The target is an (S)-ureidoglycine aminohydrolase cupin domain-containing protein from Dikarya.

Target sequence: MPMLYKPAAEGKAVRPPQIPSPGNNSFLGDTFTSDAPKEQQMSCGFYKQEKGEPLVYTYTYDEMKVILEVEGEYTITDETGYSVSVSPGDVFYFKKGTTITFKTTGYGLAFFTGLRPNGEA

Starting nanobody, numbered sequentially along the chain: QVQLVESGGGLVQAGGSLRLSCAASGFTSSNPDMRWYRQAPGKEREWVAAIYGANGLTYYADSVKGRFTISRDNAKNTVYLQMNSLKPEDTAVYYCNVTEQKGLLHWTHYWGQGTQVTVSA

Structure prediction before any mutation:
């Protein structure tokens, strides 16, 4: 198939698999991975976070992320202390090597594309 | 083998202080994340505080922010929880948690046996 399609009812609307993070409040799933050698693959999907312990993550790859939904406050903070309270439509570039803190008082939903193989977040 | 040895619990009057310690050994990660959780009778275990990686980022649950301080002595592989201005509501078994992770999808959790903190009115 030259074009692959995932309708919103099967992608955005479905809660992604739970990440086994200590807070049990983060959910991530890949939707598509590009057909390329592993070092060149893009993987995209959805990330949902509920209130609780922040997710602190150090990227080993580049990722772009757009915020789709927010309830309460959702903050994204880099290792220098630069912090943004996000709104739907906000776009982020997380450079390889950066440590990012994701924290919400309600929930956040985002779409991401990362330069990494499927399932290797 | 991984070992977590907790100490410092006890009985204290409201307004008092305690310092919990958790000595950790047997980990292969140079920068494990370390956390304190607590569980009161009849309640689910709840996250209290975390100290992340070698950069020392710290986060607290809203119920303890400003009263509790998490810290780490890397030379001793020991995490501490300084608990000030204690309230009867802080009465619980306190658990040390250490995690080793490979990306977002592979987490190994280690738990201590817990130490009782009782705060009398």
């Amino acid at each position: 198939m030259p074009m692959l399609y995932k309708p919103a009812a099967e992608g955005k609307a479905v809660r992604p698999p739970q990440i086994p993070s200590p807070g049990n409040n983060s959910f991530l799933g890949d939707t598509f991975t590009s057909d390329a050698p592993k070092e060149q693959q893009m993987s995209c999907g959805f990330y949902k976070q509920e209130k609780g312990e922040p997710l602190v993550y150090t990227y080993t790859y580049d990722e772009m992320k757009v915020i789709l939904e927010v309830e309460g406050e959702y903050t994204i903070t880099d290792e220098t202390g630069y912090s943004v309270s996000v709104s739907p439509g906000d776009v982020f570039y997380f450079k390889k090597g950066t440590t990012i803190t994701f924290k919400t008082t309600g929930y956040g939903l985002a779409f991401f594309t990362g330069l990494r193989p499927n399932g290797e977040a | 083998q991984v070992q977590l040895v907790e100490s410092g619990g006890g009985l204290v009057q409201a307004g008092g202080s305690l310092r919990l310690s958790c000595a950790a050994s047997g980990f292969t990660s140079s920068n494990p994340d370390m956390r304190w959780y607590r569980q009161a009778p009849g309640k689910e275990r709840e996250w209290v505080a975390a100290i992340y990686g070698a950069n020392g980022l710290t986060y607290y649950a809203d119920s303890v922010k400003g009263r509790f301080t998490i810290s780490r002595d890397n030379a001793k592989n020991t995490v501490y929880l300084q608990m000030n201005s204690l309230k009867p509501e802080d009465t619980a078994v306190y658990y040390c948690n250490v995690t080793e992770q490979k990306g977002l999808l592979h987490w190994t959790h280690y738990w201590g046996q817990g130490t009782q903190v009782t705060v009398s009115a």

Every structure described here, and every gain, loss or tie, is a computational estimate rather than a measurement.

The first mutant, R35Y/Y59F, is predicted to bind far more weakly than the starting nanobody and has no reliable pose. R35 in CDR1 forms a salt bridge with target E53, and Y59 in CDR2 hydrogen-bonds to target T101. The substitutions remove both the charge and the hydroxyl, and either loss could be responsible.

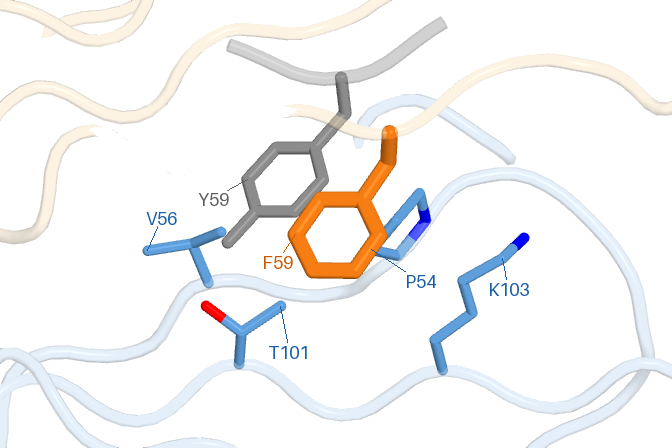
Y59F near target P54, V56, T101 and K103, with the old side chain gray, the new one orange and target residues blue. Dashes in these pictures mark polar contacts in a single prediction; the text counts only contacts that most of the models share.

L57V/L104G ranks far lower, with no dependable placement on the target. L57 only grazes target T101, but L104 in CDR3 lies against target I19, L55, Y57 and A121. Glycine gives up that hydrophobic packing and loosens the loop, a plausible cost.

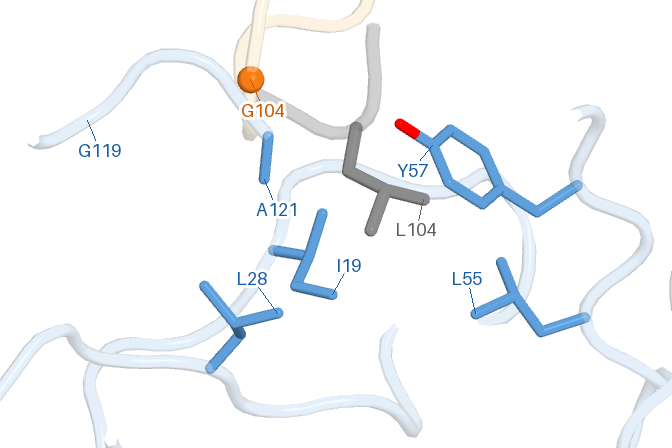
L104G, overlaid on the earlier pose, with target I19, L55, Y57 and A121.

The CDR3 mutant G103I/H109E also scores far below the start, and its pose is unresolved. Isoleucine adds a branched side chain where glycine skims target Y57 and A121, which may strain the loop. Glutamate puts a charge where histidine meets the nonpolar ring of target P22.

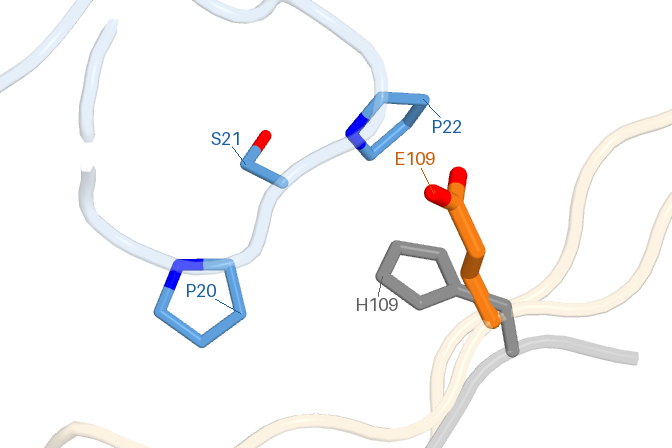
H109E beside target P20, S21 and P22.

T99S/H109Q is predicted to bind better and becomes the baseline. In CDR3, S99 brushes target P22 just as threonine does. Q109 keeps the packing on P22 and adds a hydrogen bond to the target backbone at P20, a natural role for a neutral amide. Binder Y37 also gains a hydrogen bond to the backbone of target G23, and binder N97 reaches P22.

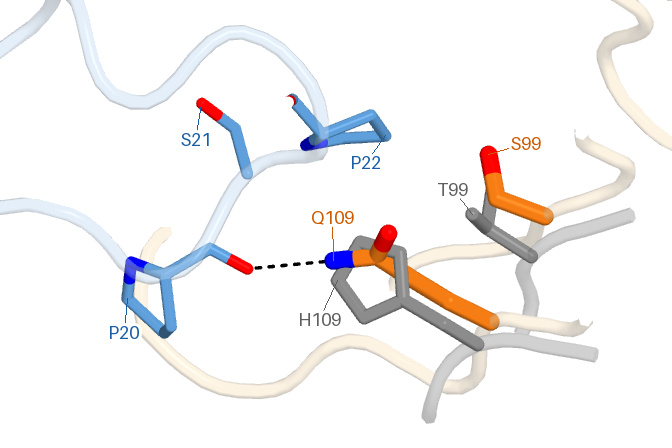
H109Q and T99S with target P20, S21 and P22.

L104P/W107V is predicted to bind much worse than this baseline, and no credible complex emerges. Proline replaces a leucine that both packs and hydrogen-bonds through its backbone to target A121. Valine is probably too small to replace W107, whose broad ring covers target P20, S21, P22 and L55.

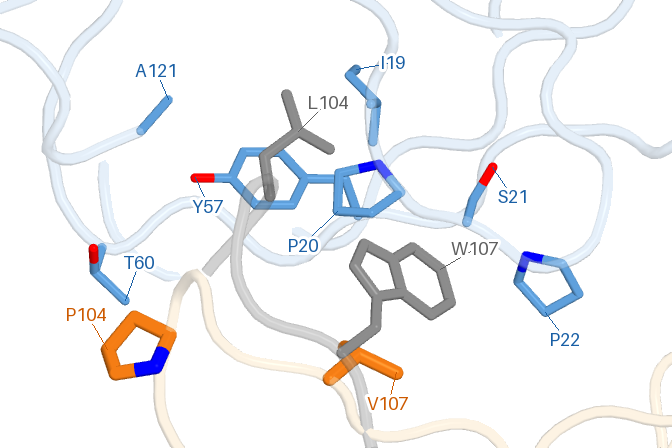
L104P and W107V, overlaid on the earlier pose, with target I19, P20, S21, P22, Y57 and A121.

A50T/S99R ranks far lower and cannot be placed with confidence. A50 in CDR2 lies at the fringe of target E53, and S99 at the fringe of target P22. Both replacements are larger, so crowding is a possible cause.

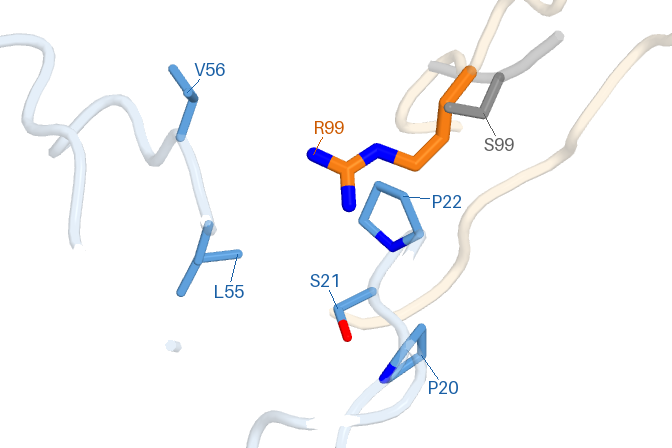
S99R near target P20, S21, P22, L55 and V56.

N55K/L104P scores above the baseline and replaces it. K55 in CDR2 reaches target T80, whereas asparagine has no lasting contact. P104 trades leucine's contacts for a backbone hydrogen bond to target Y57 and packing on target E120. The pose shifts: binder Y52 exchanges hydrogen bonds to target E53 and P54 for packing on P54 and T101, and binder L57 meets target G81. Proline is thus acceptable at 104, which casts suspicion on W107V in the earlier pair.

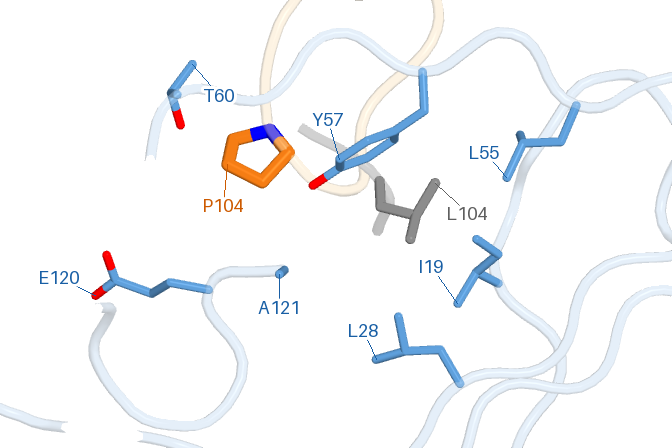
L104P among target I19, L55, Y57, E120 and A121.

R35V/L57F/W107Y is predicted to bind far more weakly, without a settled pose. Valine cannot preserve the salt bridge to target E53, phenylalanine adds bulk against target G81, and tyrosine offers less surface to the target's P20–P22 stretch. Their effects cannot be separated.

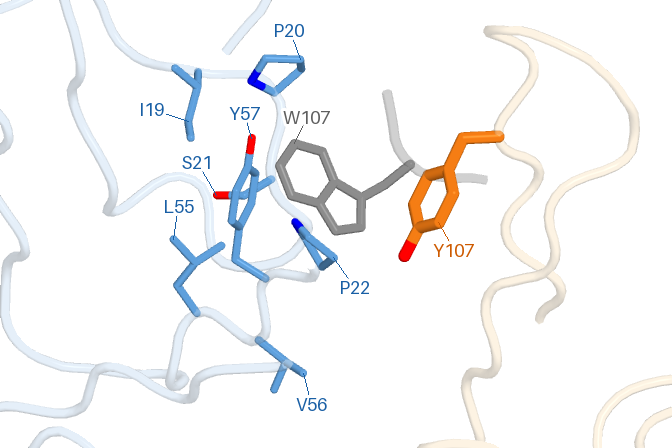
W107Y, overlaid on the earlier pose, with target P20, S21, P22, L55 and Y57.

K55R/Y59F ranks far lower despite its conservative chemistry, and its placement is uncertain. K55 rests on target T80, and Y59 on target P54, T101 and K103. Both mutants containing F59 fare badly, hinting that the hydroxyl matters, although Y59 shows no hydrogen bond in this baseline.

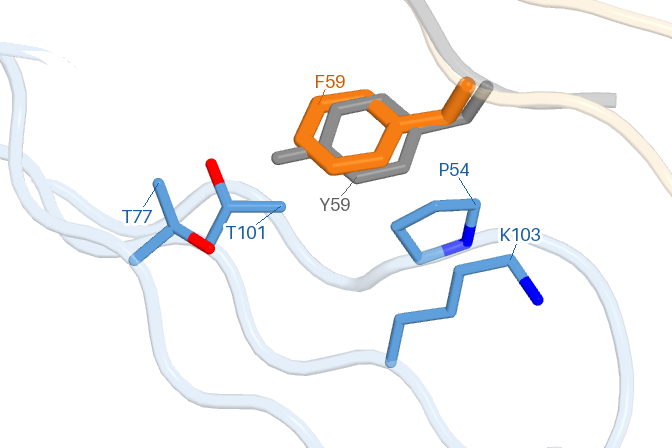
Y59F with target P54, T77, T101 and K103.

Y59M/Q101F scores far below the baseline and yields no trustworthy pose. Methionine removes the flat ring lying on target P54. In CDR3, Q101 packs against target Y57 and T58 and hydrogen-bonds to the T58 backbone, which a phenylalanine side chain cannot do.

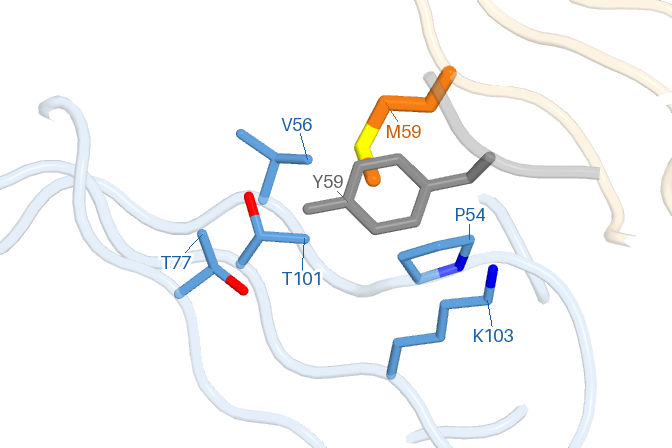
Y59M near target P54, V56, T101 and K103.

S29I/D33N/T108S is predicted to bind more tightly and is carried forward. Binder positions 29 and 108 make no steady contact, and N33 in CDR1 grazes target V56 as aspartate does. Removing a negative charge near an acidic surface might help, but the contacts do not explain the gain.

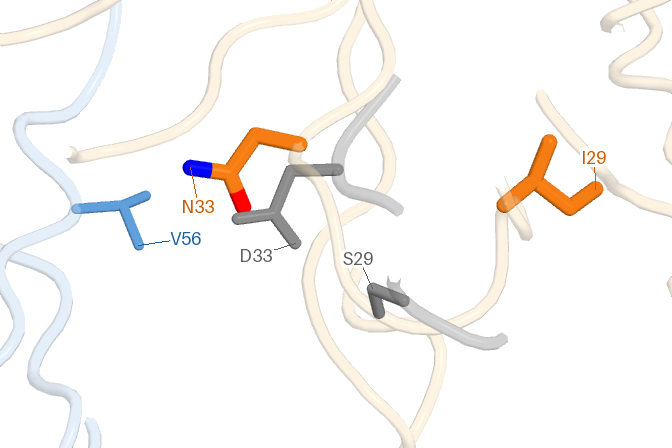
D33N and S29I, with target V56.

Y52L/P104G is predicted to bind worse than the new baseline. L52 retains target V56 but loses tyrosine's packing on target P54 and T101. G104 loses the backbone hydrogen bond to target Y57 and only skims the surface. Both mutants with glycine here rank lower, consistent with a need for more bulk or stiffness.

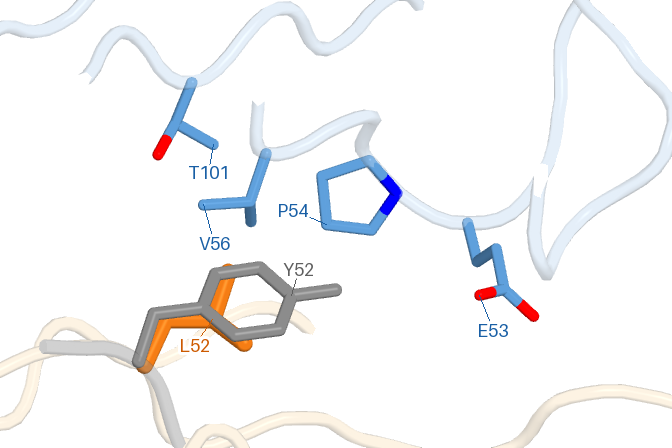
Y52L with target E53, P54, V56 and T101.

L105Q/Q109G ranks far lower. Q105 in CDR3 keeps leucine's contacts with target I19 and A121, adding packing on P20 and a hydrogen bond to the A121 backbone. G109, however, lets go of target P22, as does binder R35, and P104 loses its hydrogen bond. The new polar contact apparently cannot offset the losses.

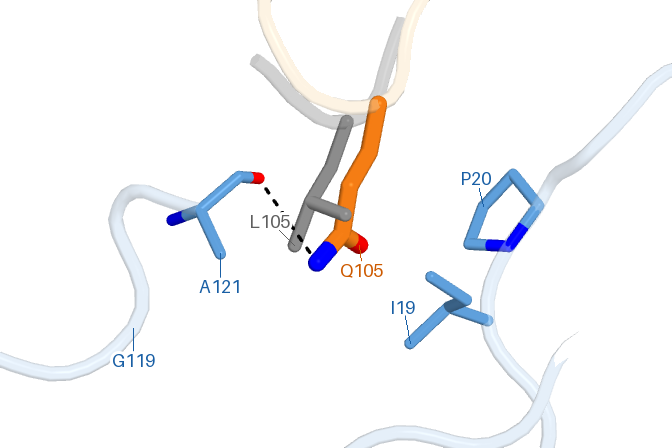
L105Q beside target I19, P20, G119 and A121.

W107L/Q109D is predicted to bind much more weakly, with no convincing pose. Leucine is unlikely to match tryptophan's reach across target I19–P22, L55 and Y57. Aspartate sets a negative charge beside target P22, as glutamate does in another low-ranking mutant.

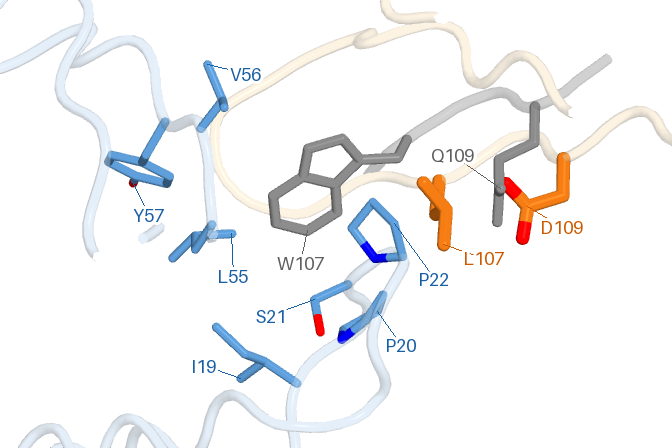
W107L and Q109D with target I19, P20, S21, P22, L55 and Y57.

N31G/P32L scores above the baseline and takes its place. Neither CDR1 position holds a steady contact before or after. Introducing glycine and removing proline could let the loop settle differently, but the contacts offer no explanation.

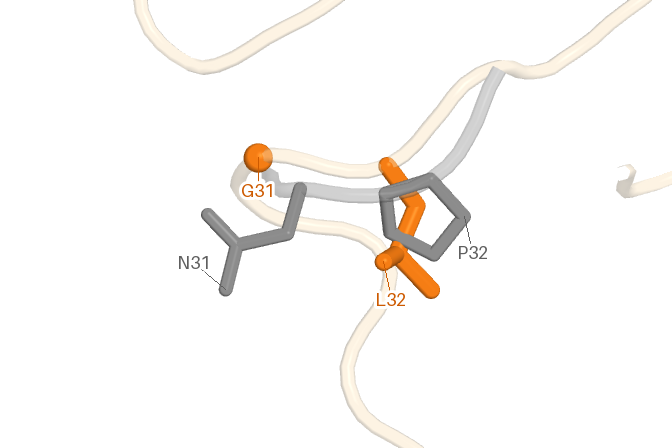
N31G and P32L, with no target residue close enough to be drawn.

R35K/Y52L ranks about level with the baseline, which is retained. K35 preserves the salt bridge to target E53 while losing arginine's packing on target P22, suggesting that charge is the main requirement. L52 again keeps only target V56. Since leucine is tolerated here, P104G may account for the earlier decline of Y52L/P104G.

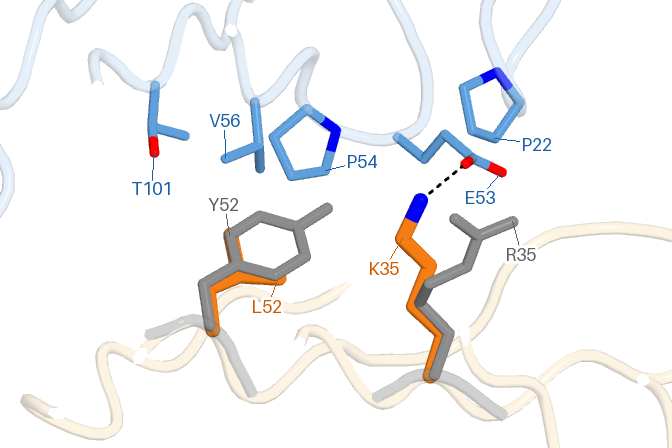
Y52L and R35K with target P22, E53, P54, V56 and T101.

N33V/L57S/Q101F is predicted to bind far worse, and its pose is undetermined. N33 now packs on target V56, and L57 on target G81. Valine removes an amide, serine shortens the reach to G81, and phenylalanine again forfeits the hydrogen bond to target T58. Q101F recurs in poor mutants, but never alone.

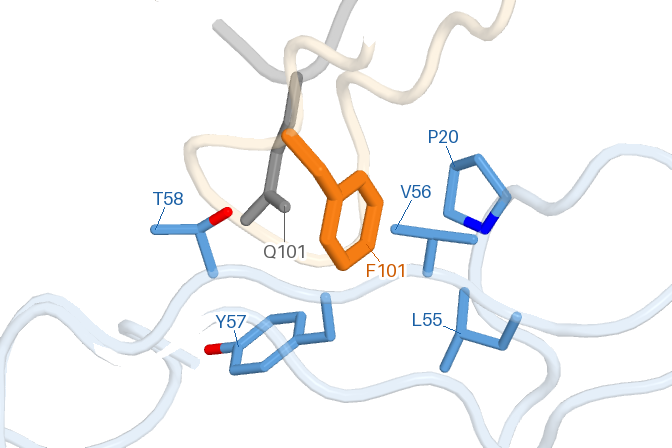
Q101F near target L55, V56, Y57 and T58.

K55N/Y59S/L105N scores far below the baseline. N55 moves from target T80 to E79. S59 hydrogen-bonds to target K103 and still touches P54, but loses target T101, as does binder Y52. N105 exchanges target I19 for P20. Small polar side chains probably bury too little of these surfaces.

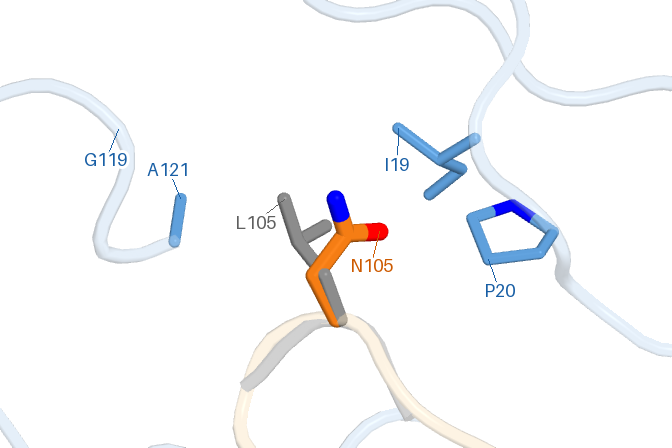
L105N with target I19, P20, G119 and A121.

The best design overall carries S29I/N31G/P32L/D33N/N55K/T99S/L104P/T108S/H109Q. It is predicted to bind far better than the start, with a confidently modelled interface.

Final sequence: QVQLVESGGGLVQAGGSLRLSCAASGFTISGLNMRWYRQAPGKEREWVAAIYGAKGLTYYADSVKGRFTISRDNAKNTVYLQMNSLKPEDTAVYYCNVSEQKGPLHWSQYWGQGTQVTVSA

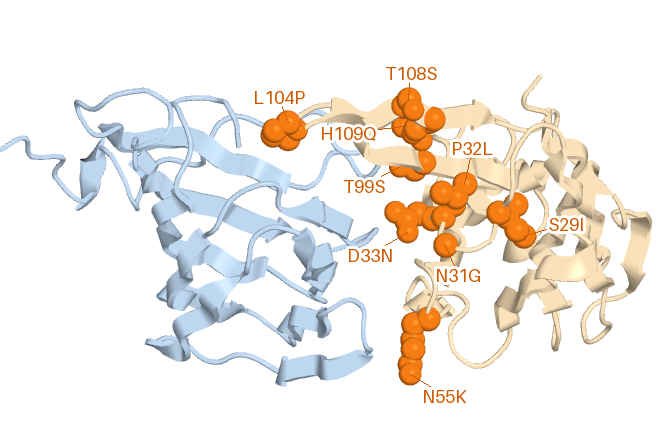
The final complex, with the target pale blue, the binder pale orange and side chains that differ from the start as orange spheres.

The predictions favor a positive charge, arginine or lysine, at binder position 35 to pair with target E53, supported by a hydrogen bond from framework Y37 and packing from W47. They favor broad aromatic rings at W107, over the target's P20–P22 loop, L55 and Y57, and at Y59, over target P54, T101 and K103. Binder position 52 appears more forgiving, accepting tyrosine or leucine against target V56.

Around this core, the preferred binder has neutral amides at Q101, for the target T58 backbone, and Q109, beside target P22. P104 and L105 meet the target's C-terminus, with L105 also covering I19, while K55 and L57 rest on target T80 and G81.

The substitutions to avoid are those that neutralize binder position 35, shrink W107, replace Y59 or Q101, make L105 polar, crowd position 99, put glycine at 104, or put glycine or an acid at 109. Because every mutant combines substitutions, these preferences remain inferences from the pattern as a whole.